The target is bacterial holo-[acyl-carrier-protein] synthase.

Target sequence: MVKGIGVDIIEIERIQKAINQYGDNFLNKVFTEKEIAYCTRRKKIGIHEFAVRFSAKEAYSKAIGVGILGLGRGKQGIKWKDVEVGNDSLGKPFLIFKGKILKKAQLSLSHSRDYAIASVYVEK

Starting binder: DKVDEKDGMKIVESKPKLVEVDGKRYIVAVIHVIDTDGRRLVIVVIVYLFEENGKPKLTLFIFLYRLKDGKLILPASFATTSN

Co-folded model of the target and the binder:
């Protein structure tokens, strides 16, 4: 049975500005080491990859009806790094919560030049 | 419809609707966004509900459109990954 759907959109420029202003402090507060490694694996910093992962964490929190702690967000809830986006050998994304793959969650990530979108669907 | 603001963007979410087309079931939600530059966007979220080997399954689709001059157009660059 359906338990929650969360959708999040973010402007890519917001992530770019946070990285420009705070650098590693922003990245290490929001993203796991594996996510950072994935988003920086190429010649250029993967701003869009960071943006979709940021959006995915917000979408997940919306799907389960809680807030995210940190960055001045949420009064109670989960931590940014509690939610992780992994990629399988084919590059397909999946959600990990507190180190465990969420088998009952579906994740979709999309981006354009200016926007990142994530949606999360969680089953009971 | 719910109205919200996020980081300078205005967001209006429609109530999700169950839709049936040719015997196939979908949950459809439409989200209207005005970005910080005043550009109008439409996000369509589709949950396709089906059965596989007698077990309920679903697939999630997201579409992002820019609304310009009354027409929905795709952004120049668009990448989607899921499941």
């Amino acid at each position: 049975m359906v338990k929650g759907i969360g959708v999040d959109i973010i402007e890519i420029e917001r992530i770019q500005k946070a990285i420009n202003q705070y650098g590693d402090n922003f990245l290490n507060k929001v993203f796991t080491e594996k996510e950072i490694a994935y988003c920086t694996r190429r010649k250029k910093i993967g701003i869009h990859e960071f943006a979709v992962r940021f959006s995915a964490k917000e979408a997940y929190s919306k799907a389960i009806g809680v807030g995210i702690l940190g960055l001045g967000r949420g009064k109670q809830g989960i931590k940014w790094k509690d939610v992780e986006v992994g990629n399988d050998s084919l590059g397909k994304p999946f959600l990990i919560f507190k180190g465990k793959i969420l088998k009952k969650a579906q994740l979709s990530l999309s981006h354009s030049r200016d926007y990142a979108i994530a949606s999360v669907y969680v089953e009971k | 419809d719910k109205v919200d603001e996020k980081d300078g963007m205005k967001i209006v979410e429609s109530k999700p609707k169950l839709v049936e087309v040719d015997g196939k079931r979908y949950i459809v939600a439409v989200i209207h966004v005005i970005d910080t530059d005043g550009r109008r966007l439409v996000i369509v979220v589709i949950v396709y509900l089906f059965e596989e080997n007698g077990k309920p399954k679903l697939t999630l689709f997201i579409f992002l459109y820019r609304l310009k001059d009354g027409k929905l157009i795709l952004p120049a660059s668009f990448a989607t990954t899921s499941n």

All structures and binding effects here are computed rather than measured, and may be mistaken.

## Round 1: Phe78

What happens on changing the binder's phenylalanine 78 to asparagine? The ranking holds level, and the parent stays. This loop residue trades packing against target Ser110 for a glancing contact with His111, so its ring seems dispensable.

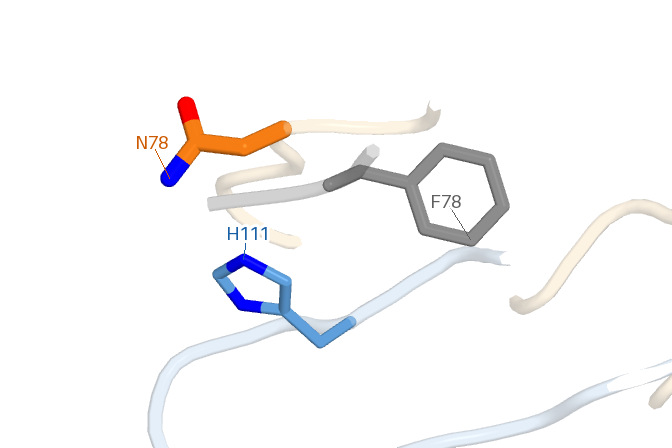
Phenylalanine 78 (gray) to asparagine (orange), with target His111 (blue). Throughout, dashed lines are the polar contacts of just the one model drawn; the text goes by what most predictions agree on, which may be fewer bonds.

## Round 2: Asp35

How does aspartate 35 to glutamate fare? The modelled interface deteriorates sharply, and the binder cannot be placed reliably. In the parent, this strand 4 aspartate packs and hydrogen-bonds with target Tyr115, close to the negative Glu11. A longer acid may spoil that fit or increase repulsion.

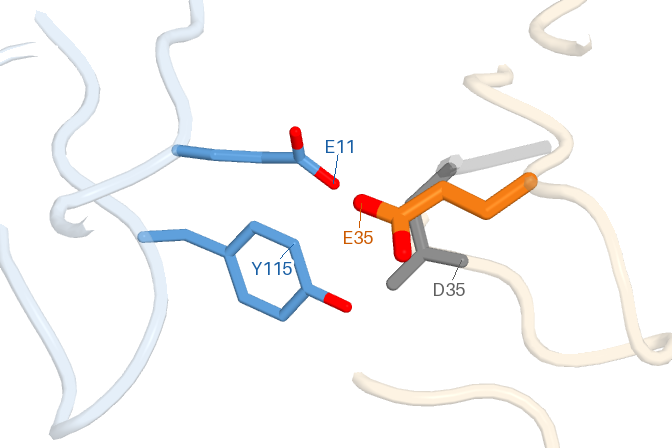
Aspartate 35 to glutamate, overlaid on the parent's pose, with target Glu11 and Tyr115.

## Round 3: Leu60

What follows from leucine 60 to tyrosine, in strand 6? The variant ranks far lower, with no dependable binding pose. Leucine only grazes target Ser119, and a large ring with a polar hydroxyl may be hard to bury there.

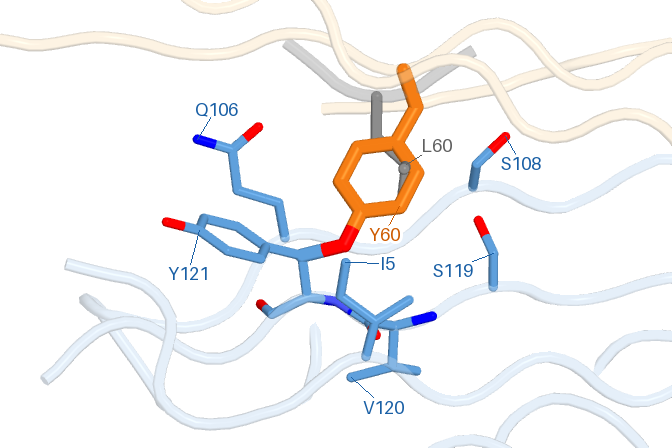
Leucine 60 to tyrosine, near target Ser108, Ser119 and Tyr121.

## Round 4: Thr81

Does threonine 81 to tryptophan matter? Predicted affinity hardly changes, so threonine stays. This loop position exchanges a backbone hydrogen bond with target Leu109 for packing against Ser108, and the two may offset each other.

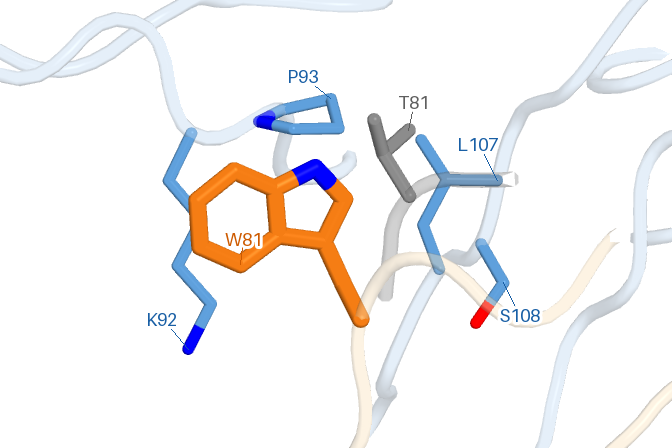
Threonine 81 to tryptophan, with target Lys92, Pro93, Leu107 and Ser108.

## Round 5: Thr80

What about threonine 80 to serine, next door? The mutation is computed to be neutral and is not kept. Threonine hydrogen-bonds to target Ser110, while serine makes no lasting contact, suggesting that this bond contributes little.

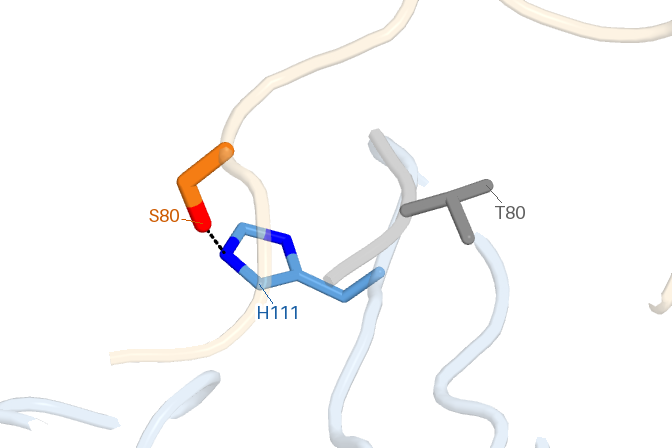
Threonine 80 to serine, beside target His111.

## Round 6: Leu60

How does leucine 60 to phenylalanine compare? It ranks alongside the parent, which stays. The ring packs against target Ile5, Ser108, Ser119, Val120 and Tyr121, but binder Arg39 loses its salt bridge to target Asp114, and binder Ile62 leaves target Ser119. Since a ring is tolerated, tyrosine's trouble probably lies in its hydroxyl.

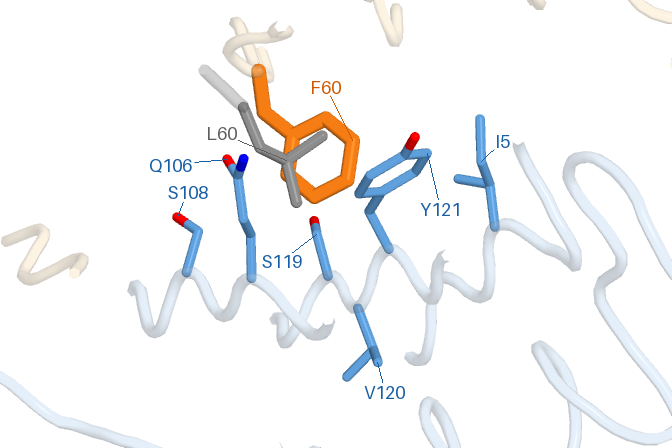
Leucine 60 to phenylalanine, near target Ile5, Ser108, Ser119 and Tyr121.

## Round 7: Asp7 and Leu64

What comes of pairing aspartate 7 to leucine with leucine 64 to asparagine? The pair is expected to reduce affinity greatly, and no reliable pose emerges. In the parent, loop residue Asp7 forms a salt bridge with target Arg14, while Leu64 in strand 6 rests against target Tyr115 and Ile117. Losing the charge, the hydrophobic packing or both could be responsible.

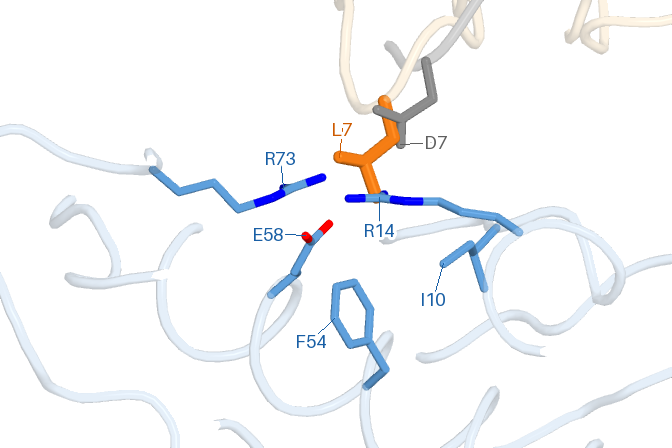
Aspartate 7 to leucine, overlaid on the parent's pose, near target Arg14, Glu58 and Arg73.

## Round 8: Leu58 and Ser77

And leucine 58 to glutamine with serine 77 to aspartate? The ranking is about the same, and neither is kept. In strand 6, Gln58 still packs against target Tyr121, adding a backbone hydrogen bond to it and contact with Val2. Loop position 77 only brushes target Ser112 and Arg113. New packing elsewhere, against target Leu69 and Leu71, brings no evident gain.

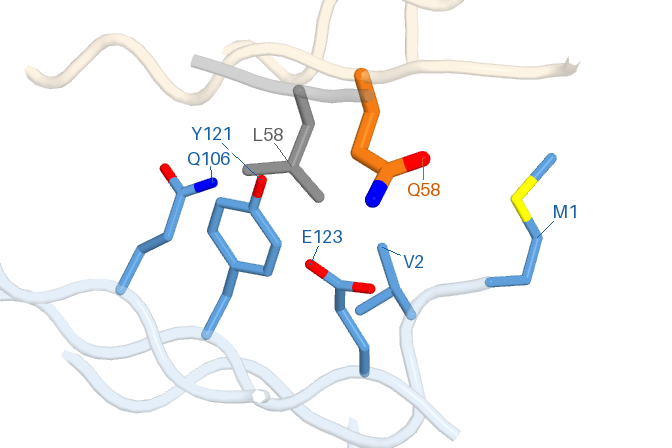
Leucine 58 to glutamine, near target Val2, Gln106 and Tyr121.

## Round 9: Leu60

Where does leucine 60 to valine rank? Lower than the parent, so leucine stays. Both touch target Ser119 lightly, and valine also grazes Ser108, so the contacts explain little. Valine may be too short for a space that accepts leucine or phenylalanine.

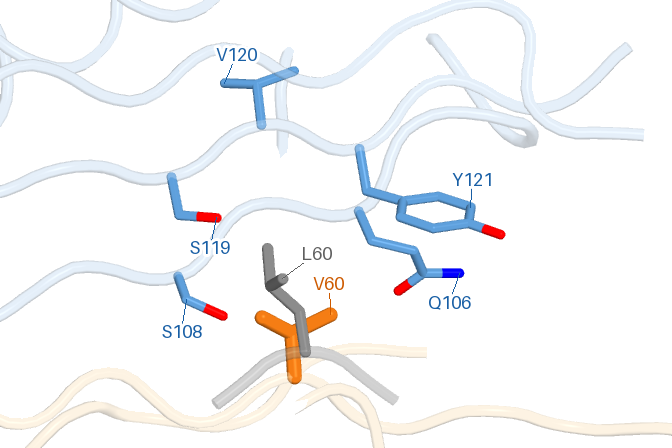
Leucine 60 to valine, near target Ser108, Ser119 and Tyr121.

## Round 10: Ile31 and Phe78

What do isoleucine 31 to valine and phenylalanine 78 to asparagine do together? The modelled interface improves, and this becomes the parent. Position 31, in strand 4, has no stable target contact before or after, and Asn78 merely skims target His111 and Arg113. Binder Val33 gains packing against target Ile9, while binder Arg39 loses its bridge to Asp114. Asn78 alone is neutral, which suggests that Val31 matters, by itself or in combination.

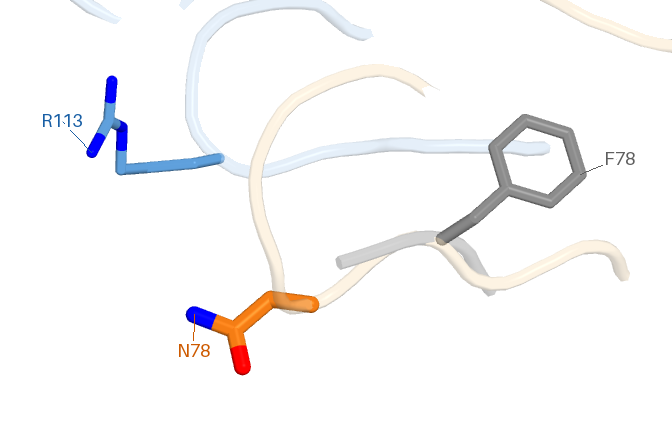
Phenylalanine 78 to asparagine, with target Arg113.

## Round 11: Asp37

What is the effect of aspartate 37 to arginine? This charge reversal is computed to be favorable and is carried forward. Neither residue holds a steady target contact from this loop, leaving the gain unexplained by contacts. A positive charge may better suit the target's acidic Glu11 and Glu13.

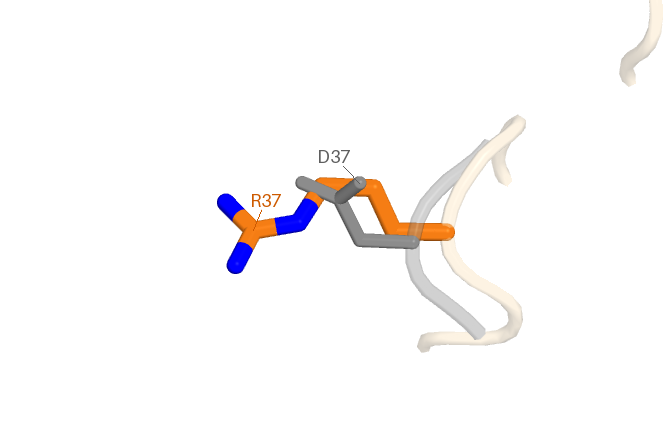
Aspartate 37 to arginine, with no target residue close enough to draw.

## Round 12: Asp7

How does the binder respond to aspartate 7 to glycine? The modelled interface deteriorates, and aspartate stays. In the parent it forms salt bridges with target Arg14 and Arg73, whereas glycine scarcely reaches Arg14. Binder Lys6 also loses its bridge to target Glu58, so Asp7 seems to support a wider network of charges.

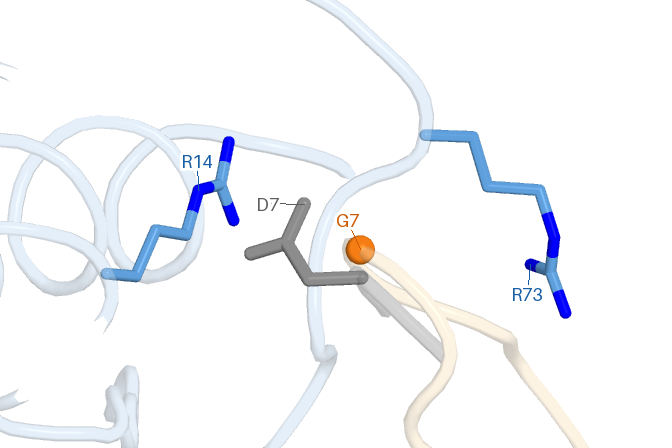
Aspartate 7 to glycine, with target Arg14 and Arg73.

## Round 13: Leu58

What does leucine 58 to alanine bring? It ranks higher and joins the parent. Leucine packs against target Gln106 and Tyr121, and alanine keeps only Tyr121. That loss does not explain the gain, though a small side chain may let strand 6 settle more comfortably.

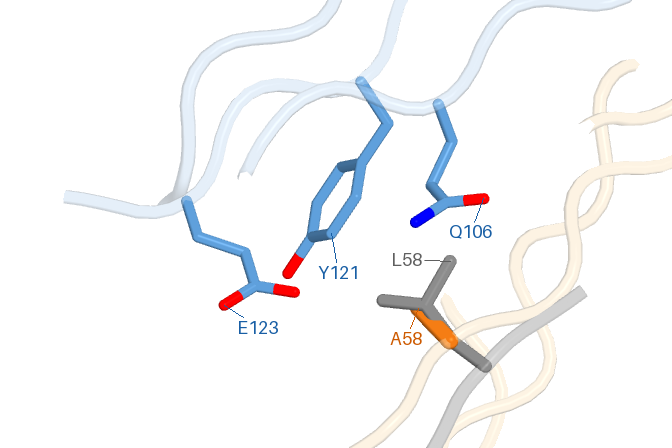
Leucine 58 to alanine, with target Gln106, Tyr121 and Glu123.

## Round 14: Asp4

What about aspartate 4 to tyrosine, in strand 1? It is expected to enhance affinity and is kept. Aspartate has no persistent partner on the target, whereas tyrosine hydrogen-bonds to Lys62 on a target helix. Its longer reach probably makes the difference.

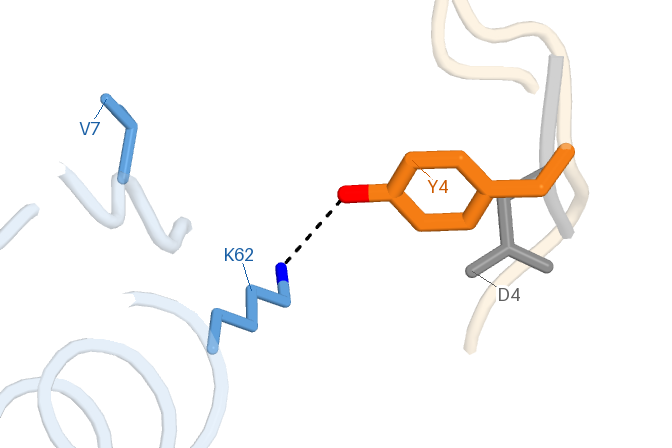
Aspartate 4 to tyrosine, with target Val7 and Lys62.

## Round 15: Ile62

Does isoleucine 62 to valine make a difference? It is computed to be unfavorable and is dropped. From strand 6, isoleucine lies against target Ser108, Ile117, Ala118 and Ser119. Valine misses Ala118, and binder Ile27 loses contact with target Tyr121, suggesting a looser fit.

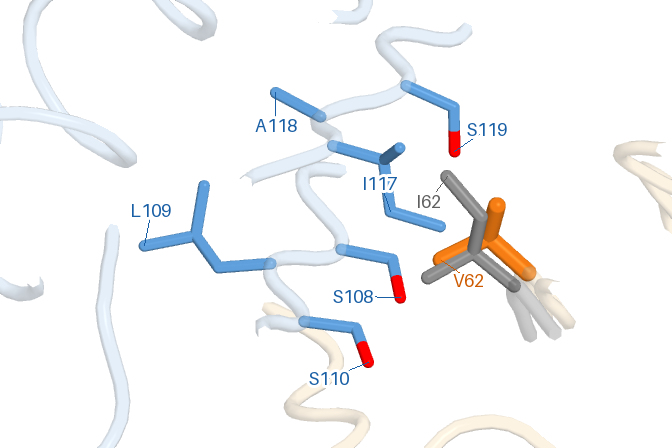
Isoleucine 62 to valine, near target Ser108, Ile117, Ala118 and Ser119.

## Round 16: Leu49 and Ile62

How do leucine 49 to lysine and isoleucine 62 to phenylalanine fare together? They rank lower, and the parent stays. Position 49, in strand 5, only grazes target Tyr121 either way. Phe62 gains target Leu109 and Ser110 but loses Ala118. Despite new contacts elsewhere with target Gln106 and Pro93, binder Ile27, Val45 and Leu64 lose packing against target Tyr121, Ser119 and Tyr115, respectively. The ring may shift the sheet, although the lysine could also contribute.

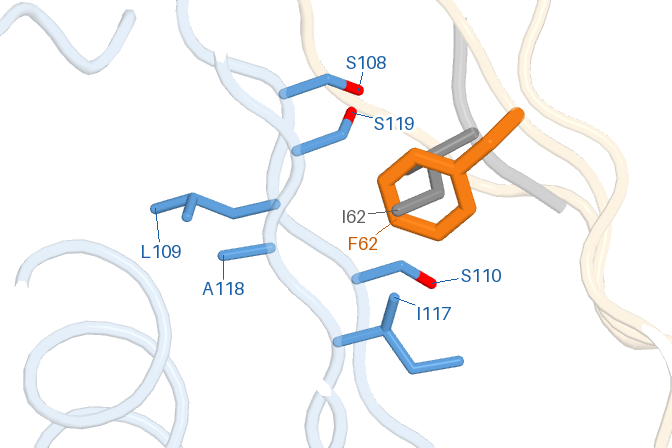
Isoleucine 62 to phenylalanine, near target Leu109, Ser110, Ile117 and Ala118.

## What the target wants

The best design comes from round 14 and ranks far above the start. It carries Tyr4, Val31, Arg37, Ala58 and Asn78.

Final binder: DKVYEKDGMKIVESKPKLVEVDGKRYIVAVVHVIDTRGRRLVIVVIVYLFEENGKPKATLFIFLYRLKDGKLILPASNATTSN

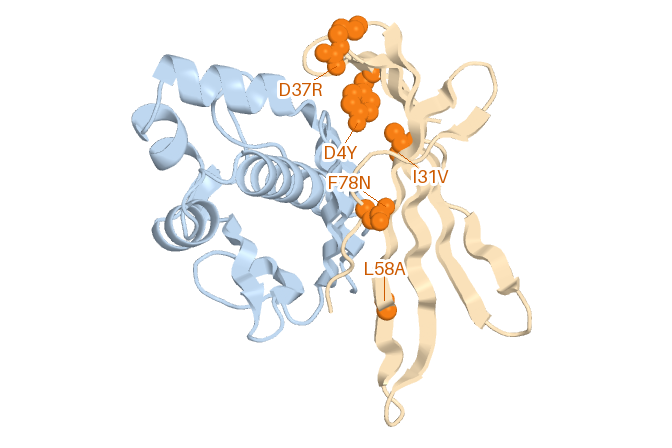
The final complex, with the target pale blue, the binder pale orange and mutated side chains as orange spheres.

The predictions favor a hydrophobic binder sheet laid against the target's strands. In the final model, binder Val31, Val33, Ile43 and Val45 cover target Val7 and Ile9, while Leu60, Ile62 and Leu64 follow the target strand from Tyr115 to Tyr121. Size matters, with alanine preferred at binder position 58, leucine or phenylalanine at 60, and isoleucine at 62.

Around this core, they favor matched polar partners: binder Lys6 with target Asp8 and Glu58, Asp7 with Arg14 and Arg73, Tyr4 with Lys62, and Asp35 with Tyr115. Binder Arg37 also forms a salt bridge with target Glu13 in the final model. Binder loop positions 78, 80 and 81 tolerate the mutations tried.

The predictions argue against lengthening the binder's Asp35, removing the charge at 7, placing tyrosine at 60, or shrinking 60 or 62 to valine. Asparagine at 64 and phenylalanine at 62 are also suspect, though each is tested only alongside another mutation.